The binder covers a largely helical surface of an LTXXQ motif family protein from Flavobacteriaceae, where a strip of hydrophobic side chains is bordered by charged ones. All structures and binding outcomes here come from computation, and none has been measured.

Target sequence: MKKLILLTCFLVLTAFANAQDKDRGERIKALKVAFITERLELSESEAQKFWPIYNTFEESYHKLRKQSYEKRKKENLESLSEEEAKTLLTEMSVIENQKHKLREQFTKDLLKAIPAKKIILLKATEDAFNKRMFEEYKKRRQKKEERP

Starting 94-residue minibinder: WLEEIIDIIIEIAKNALMRSADDDDDDDDDDDDDDEELRRLLQELKALVKRLQRLRRRRGVKPDSKAYKDLRRAIRSLLRRIILILIRREAREE

Predicted structure:
Amino acid sequence: MKKLILLTCFLVLTAFANAQDKDRGERIKALKVAFITERLELSESEAQKFWPIYNTFEESYHKLRKQSYEKRKKENLESLSEEEAKTLLTEMSVIENQKHKLREQFTKDLLKAIPAKKIILLKATEDAFNKRMFEEYKKRRQKKEERP
Amino acid sequence: WLEEIIDIIIEIAKNALMRSADDDDDDDDDDDDDDEELRRLLQELKALVKRLQRLRRRRGVKPDSKAYKDLRRAIRSLLRRIILILIRREAREE
Repeated sequence: MKKLILLTCFLVLTAFANAQDKDRGERIKALKVAFITERLELSESEAQKFWPIYNTFEESYHKLRKQSYEKRKKENLESLSEEEAKTLLTEMSVIENQKHKLREQFTKDLLKAIPAKKIILLKATEDAFNKRMFEEYKKRRQKKEERP
Repeated sequence: WLEEIIDIIIEIAKNALMRSADDDDDDDDDDDDDDEELRRLLQELKALVKRLQRLRRRRGVKPDSKAYKDLRRAIRSLLRRIILILIRREAREE
């Protein structure tokens, strides 16, 4: 009881600090949570099981994507030796295999929490959120460029 | 869980309205229209949430009742509109 209350207070304090008006990234994450929950019509029981699984997966997957990006950016691609290129290909292949295994575990965990139909729709829902963000960004840039 | 999403959305919307009041952003009239609609939608959302809470407290009202389902549908419709407005505002900040 006391440990759960302390954890809840800590999470609330952390959420409050993250909701400060200069933390745009946290606001976008919260909007994504709301958008996905609404679009998938997650029940209360489903959402309580879904979001810890999704957040754990997203965090792990983000780290793998970042590793892949850093390896490519660190290397001077045009000046790689053949041996360096083979090494990079192997390292990228390892990361892709890790991503695949992470997606398999994610699907396995989600099947315990929500219907398979909603799991299928998750990718399309994520894409819809990203598309709306991009389209609204593009509209604003087009307006600025059309100014004299 | 729906209530938790509502609380998150209200917090984000309050933050957006507070930032618009403090920011020197006077070259986009679409934002002013969004702010007024957002305030209106937030007031309506809060009223529907109170109705939902009262309905949940009444004995004999089942989760499958027409009144409960209609109220949840109205709340979801408001949330969709609010979420879209907030997406537009966050996208403008690069």

The binder lays helices 1 and 3 against target Leu31, Ala34, Phe35, Phe129 and Met133. Around these, its acidic residues meet target Arg27, Arg140 and Lys143, and its arginines meet target Glu38. Each variant adds substitutions to the running best, initially this starting design.

## Variant 1: positions 5 and 11

p.Ile5Phe/p.Glu11Leu alters helix 1, where Ile5 rests against target Ala34 and Thr37 and Glu11 has no steady partner. Affinity is expected to stay about the same, so neither is kept. Phe5 additionally reaches target Glu38 and Leu11 meets target Thr14, but binder Ile9 leaves target Ala34, so gains and losses may cancel.

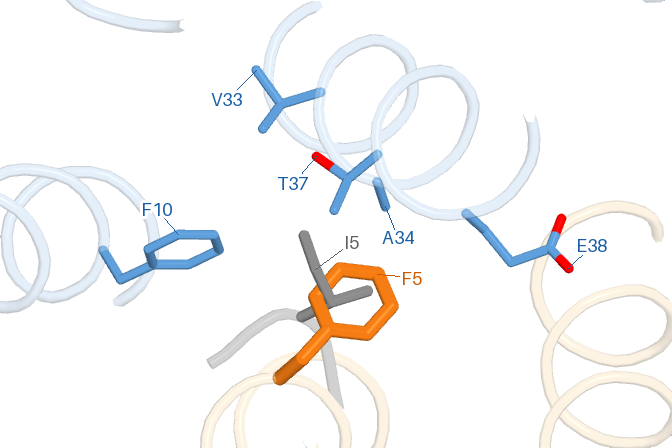
p.Ile5Phe near target Ala34, Thr37 and Glu38, with the old side chain gray, the new one orange and target residues blue. In every panel, a dashed line is a polar contact in that particular model; only those that persist from model to model count as bonds in the text.

## Variant 2: positions 15 and 84

In p.Asn15Ser/p.Leu84Phe, the helix 1 asparagine touches target Asp21 and the helix 3 leucine touches target Arg132. The variant is comparable by the score and is set aside. Ser15 loses its partner while Phe84 keeps Arg132, suggesting some latitude at both sites.

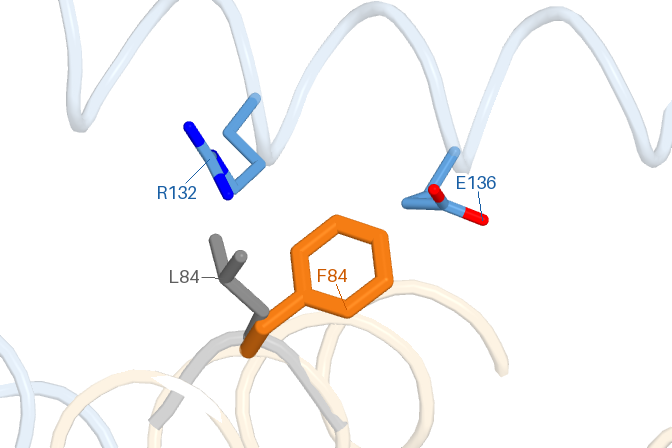
p.Leu84Phe beside target Arg132 and Glu136.

## Variant 3: positions 86 and 93

p.Leu86Phe/p.Glu93Ala replaces two helix 3 residues: Leu86 lies against target Leu31, and Glu93 forms a salt bridge with target Arg27. The pair is expected to reduce affinity greatly and is dropped. The complex cannot be modelled reliably; crowding by the ring or loss of the charge pair could be responsible.

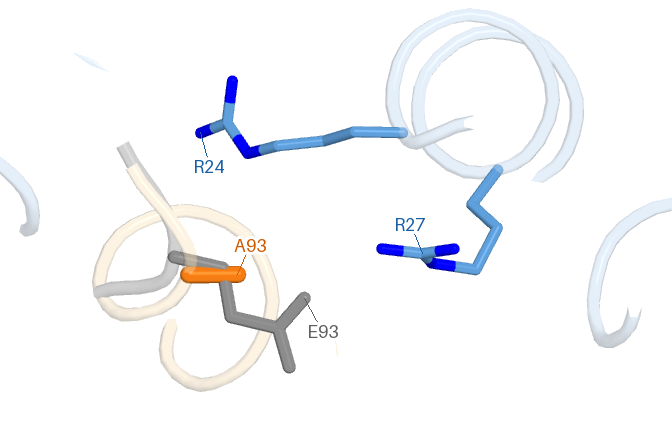
p.Glu93Ala near target Arg24 and Arg27.

## Variant 4: positions 92 and 93

p.Arg92Ala/p.Glu93Ser removes an arginine lying against the like-charged target Arg140, and the glutamate paired with target Arg27. By the score it is about level, and the running best stands. Ala92 still touches Arg140, while Ser93 contacts target Arg24 and makes a backbone hydrogen bond with it. The Glu93 salt bridge seems dispensable, although relieved repulsion could be masking its loss.

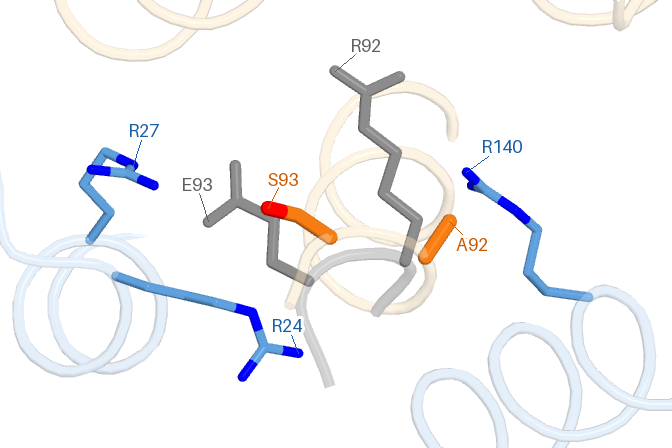
p.Arg92Ala/p.Glu93Ser with target Arg24, Arg27 and Arg140.

## Variant 5: positions 79 and 86

p.Leu79Met/p.Leu86Phe changes two helix 3 leucines, the first grazing target Glu38 and the second contacting target Leu31. The result is far inferior by the score and is discarded, with no dependable binding geometry. Phe86 is common to both large losses so far, suggesting that a rigid ring fits poorly against Leu31, though it is not tested alone.

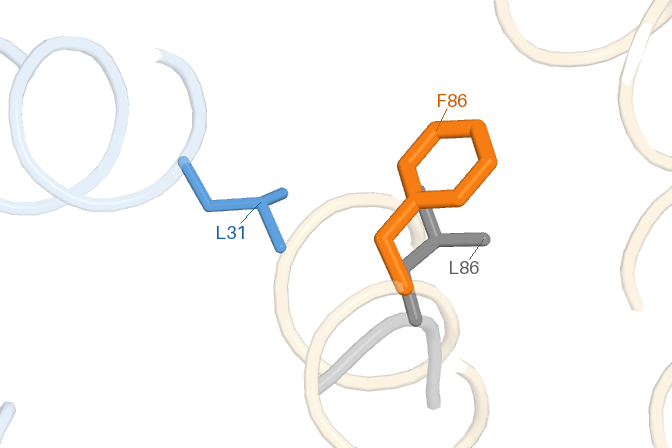
p.Leu86Phe beside target Leu31.

## Variant 6: positions 12 and 23

p.Ile12Val/p.Asp23Ala shortens a helix 1 residue touching target Leu31 and neutralizes a loop residue with no steady partner. Little change in affinity is expected, and the running best stays. Val12 still reaches Leu31, so a slightly smaller branched side chain apparently suffices. Ala23 remains unengaged.

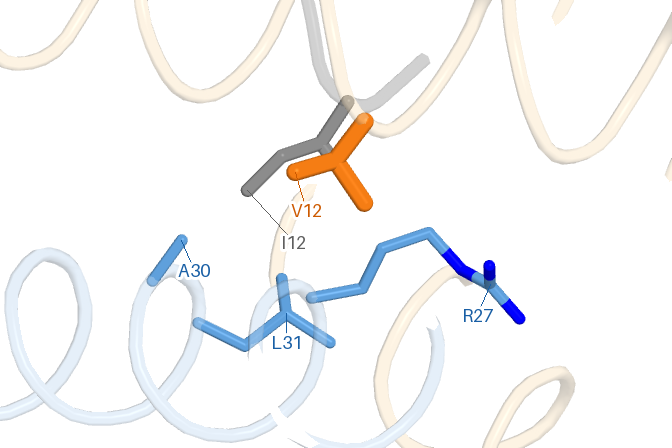
p.Ile12Val near target Arg27, Ala30 and Leu31.

## Variant 7: positions 31 and 92

Both sites in p.Asp31Tyr/p.Arg92Asp face target Arg140: Asp31 in helix 2 forms a salt bridge with it, and Arg92 lies alongside. The combination is expected to reduce affinity and is not kept. Its placement on the target is uncertain. Asp92 might complement Arg140 in principle, but perhaps cannot replace the bridge that Tyr31 gives up.

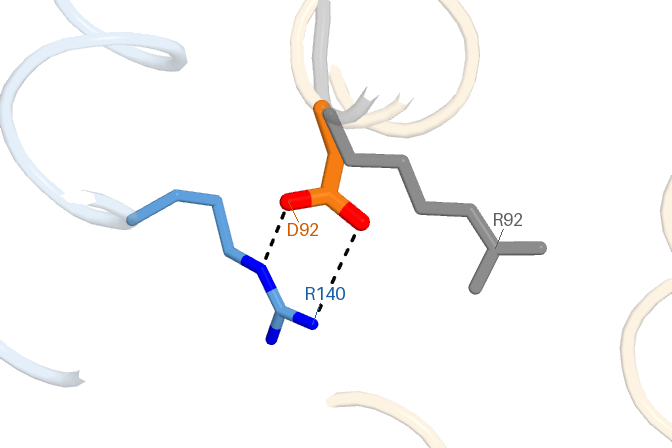
p.Arg92Asp beside target Arg140.

## Variant 8: positions 76 and 91

p.Arg76Lys/p.Ala91Val modifies helix 3, where Arg76 pairs with target Glu38 and Ala91 nestles against target Met133, Glu136 and Tyr137. It is inferior by the score and is dropped. Lys76 only brushes Glu38. Val91 keeps all three neighbors, but binder Ile87 leaves target Phe35 and binder Asp31 loses its bridge to target Arg140. Either the lost charge pairing or the added bulk could be at fault.

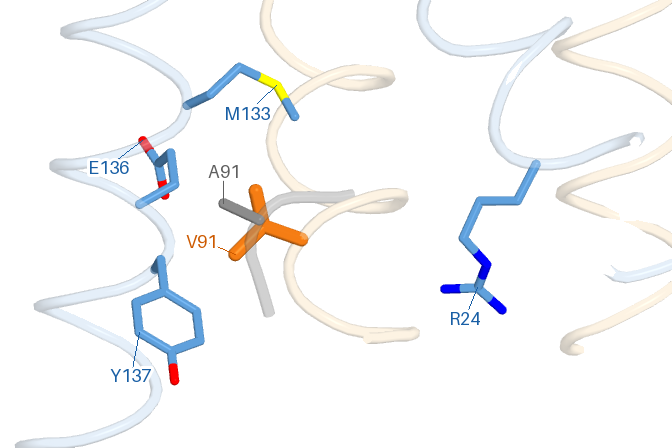
p.Ala91Val against target Met133, Glu136 and Tyr137.

## Variant 9: positions 30 and 88

p.Asp30Pro/p.Arg88Trp replaces a helix 2 aspartate bridged to target Lys143 and a helix 3 arginine resting on target Glu136. Expected affinity falls, and the running best is unchanged. No reliable complex emerges. Both substitutions remove a charge that complements the target, and proline may also disturb the helix.

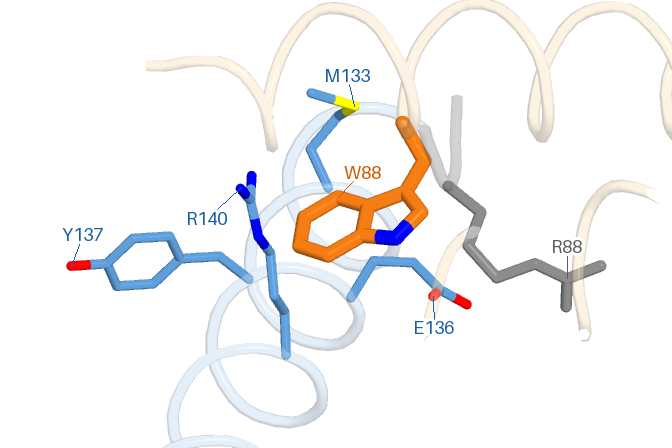
p.Arg88Trp near target Met133, Glu136, Tyr137 and Arg140.

## Variant 10: positions 88 and 91

With p.Arg88Tyr/p.Ala91Ser, both original residues touch target Glu136, and Ala91 also meets target Met133 and Tyr137. This variant is inferior by the score and is not retained. The binding geometry is again uncertain. An aromatic at 88 may be a poor partner for glutamate, or the serine hydroxyl may be unwelcome beside methionine.

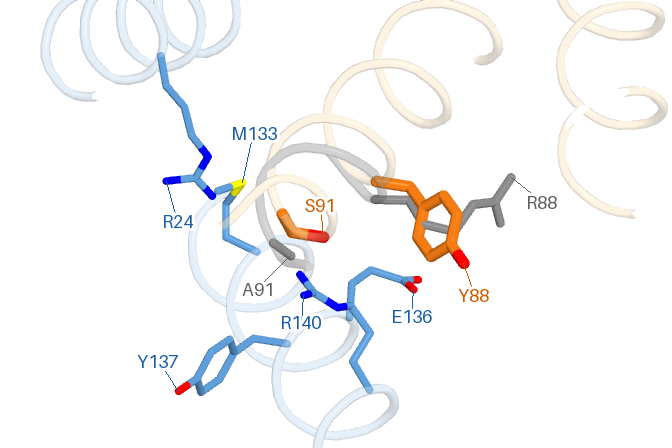
p.Arg88Tyr/p.Ala91Ser near target Met133, Glu136 and Tyr137.

## Variant 11: positions 5 and 94

p.Ile5Arg/p.Glu94Gln changes the isoleucine on target Ala34 and Thr37, and the terminal glutamate that skims target Arg24 and Tyr137. The pair is expected to enhance affinity and becomes the running best. Arg5 makes only glancing contact with target Val33, while Gln94 settles against Tyr137. Binder Ile87 gains target Leu31 and loses target Arg132. A neutral amide may sit more comfortably on the tyrosine ring, but the two contributions cannot be separated.

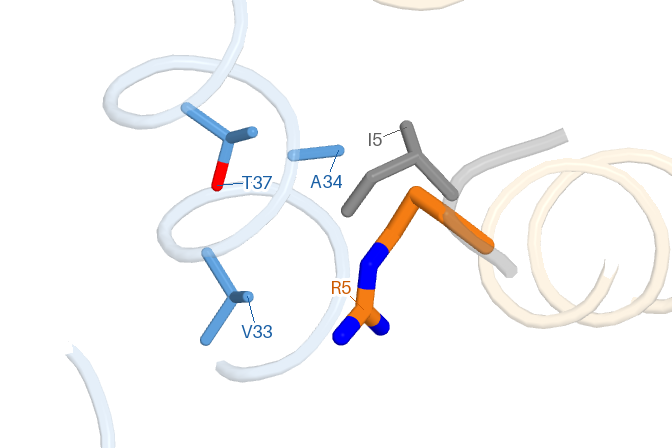
p.Ile5Arg near target Val33, Ala34 and Thr37.

## Variant 12: positions 72 and 83

p.Arg72Glu/p.Ile83Leu returns to helix 3, where Arg72 grazes target Glu44 and Ile83 contacts target Ala34 and Phe35. Superior by the score, it becomes the running best, with Arg5 and Gln94 retained. Glu72 has no steady partner, and Leu83 now lies against target Ala34 and Glu38. The binder shifts: its Trp1 leaves target Trp51 and hydrogen-bonds to the backbone of target Leu42, and its Glu4 meets target Phe10. Leucine's different branching may permit this reseating, though the charge reversal could also contribute.

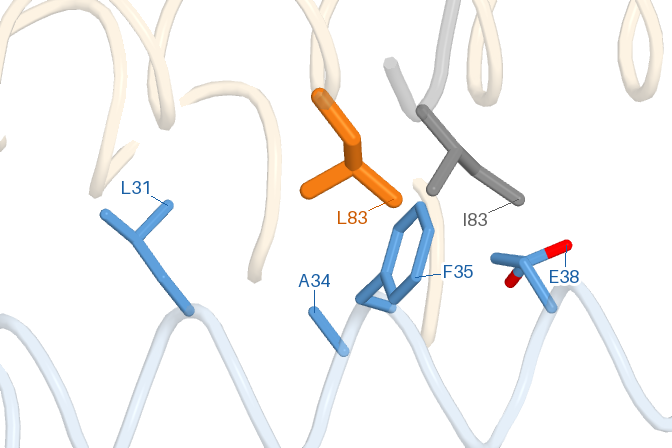
p.Ile83Leu among target Leu31, Ala34, Phe35 and Glu38.

## Variant 13: positions 70 and 91

p.Asp70Ala/p.Ala91Val changes an unengaged helix 3 aspartate and the alanine that now touches target Met133 and Glu136. It is expected to reduce affinity, so the running best holds. Ala70 remains unengaged and Val91 adds target Tyr137, but binder Glu4 and Ile12 lose target Phe10 and Leu31, respectively. Extra bulk at 91 may unsettle helix 1 from a distance.

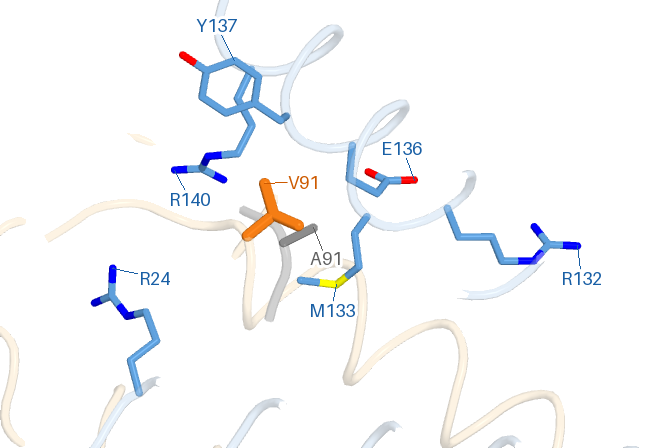
p.Ala91Val beside target Met133, Glu136 and Tyr137.

## Variant 14: positions 7 and 91

In p.Asp7Arg/p.Ala91Val, the helix 1 aspartate has no steady partner, and the alanine sits on target Met133 and Glu136. The variant is inferior by the score and is set aside. Arg7 brushes target Cys9 and Leu13, and Val91 again adds target Tyr137. The same helix 1 contacts disappear, along with binder Asn15's contact with target Asp21, which points toward the shared valine.

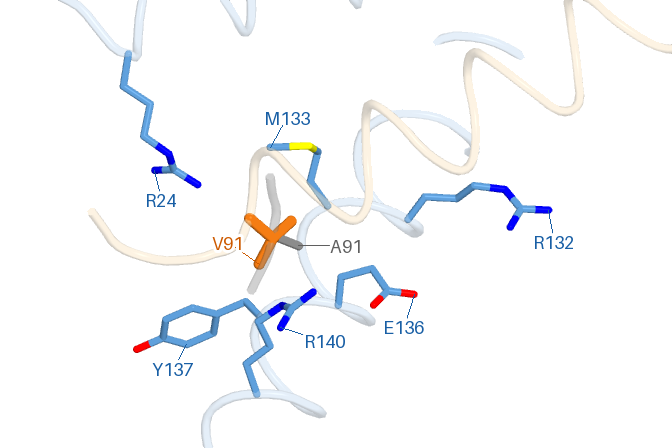
p.Ala91Val near target Arg132, Met133, Glu136 and Tyr137.

## Variant 15: positions 43 and 91

p.Gln43Arg/p.Ala91Val alters a helix 2 glutamine with no steady target contact, plus the alanine on target Met133 and Glu136. Affinity is expected to decline, and neither substitution is kept. Arg43 finds no partner. Val91 reaches target Tyr137, while binder Ile12 loses target Leu31 and binder Arg92 loses a salt bridge to target Glu136. Valine is again the likelier cause.

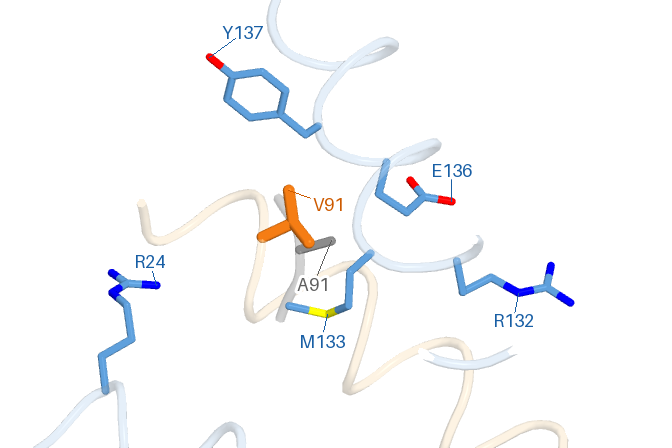
p.Ala91Val with target Arg24, Met133, Glu136 and Tyr137.

## Variant 16: positions 8 and 91

p.Ile8Leu/p.Ala91Val changes the helix 1 residue touching target Phe10, together with the alanine on target Met133 and Glu136. The pair is expected to reduce affinity sharply and is discarded. Val91 adds target Tyr137, and the binder shifts, with Leu8 moving to target Ala34 and binder Trp1 losing target Thr37, Leu42 and Ala47. The larger loss suggests that Leu8 compounds a cost from valine, although neither is isolated.

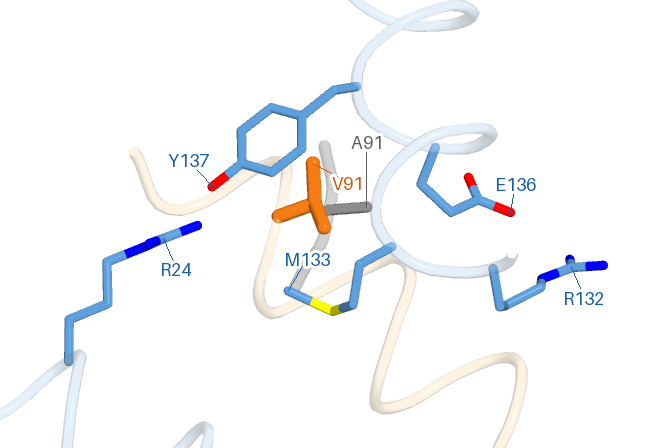
p.Ala91Val next to target Met133, Glu136 and Tyr137.

## What this target wants from a binder

The overall best is variant 12, carrying p.Ile5Arg/p.Arg72Glu/p.Ile83Leu/p.Glu94Gln. It is far superior to the start by the score, and its interface is modelled with confidence.

Final sequence: WLEERIDIIIEIAKNALMRSADDDDDDDDDDDDDDEELRRLLQELKALVKRLQRLRRRRGVKPDSKAYKDLERAIRSLLRRILLILIRREAREQ

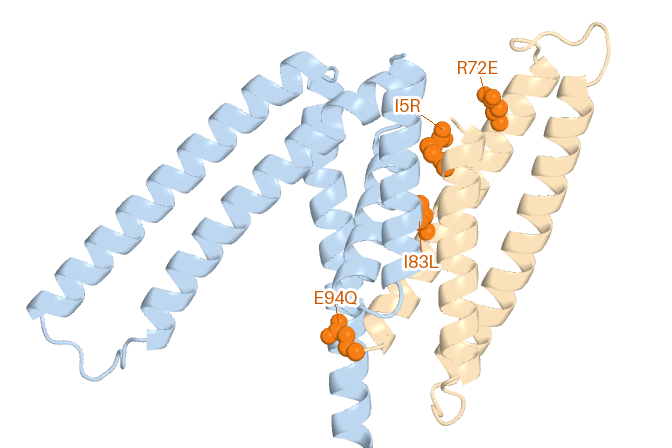
The final complex, with the target pale blue, the binder pale orange and side chains that differ from the start as orange spheres.

The predictions favor an aliphatic core: binder Ile12 and Leu86 on target Leu31, Leu83 on target Ala34, and Leu84 and Ile87 on target Phe35, with Ile87 also reaching target Phe129 and Met133. Binder Trp1 and Ile8 hold one end near target Phe10. At the other, the predictions favor a small Ala91 against target Met133, and Gln94 rests on target Tyr137.

Around this core, the best model has complementary charges. Binder Glu90 pairs with target Arg24 and Arg27, and binder Asp28 and Asp30 with target Lys143. Binder Arg5, Arg80 and Arg92 pair with target Glu38, Glu41 and Glu136, respectively. Positions 12, 15, 84 and 93 tolerate some change.

Although every substitution is tested with a partner, the predictions argue against phenylalanine at 86, aromatics in place of Arg88, and valine or serine at 91. They also counsel caution in removing the helix 2 aspartates or replacing Ile8.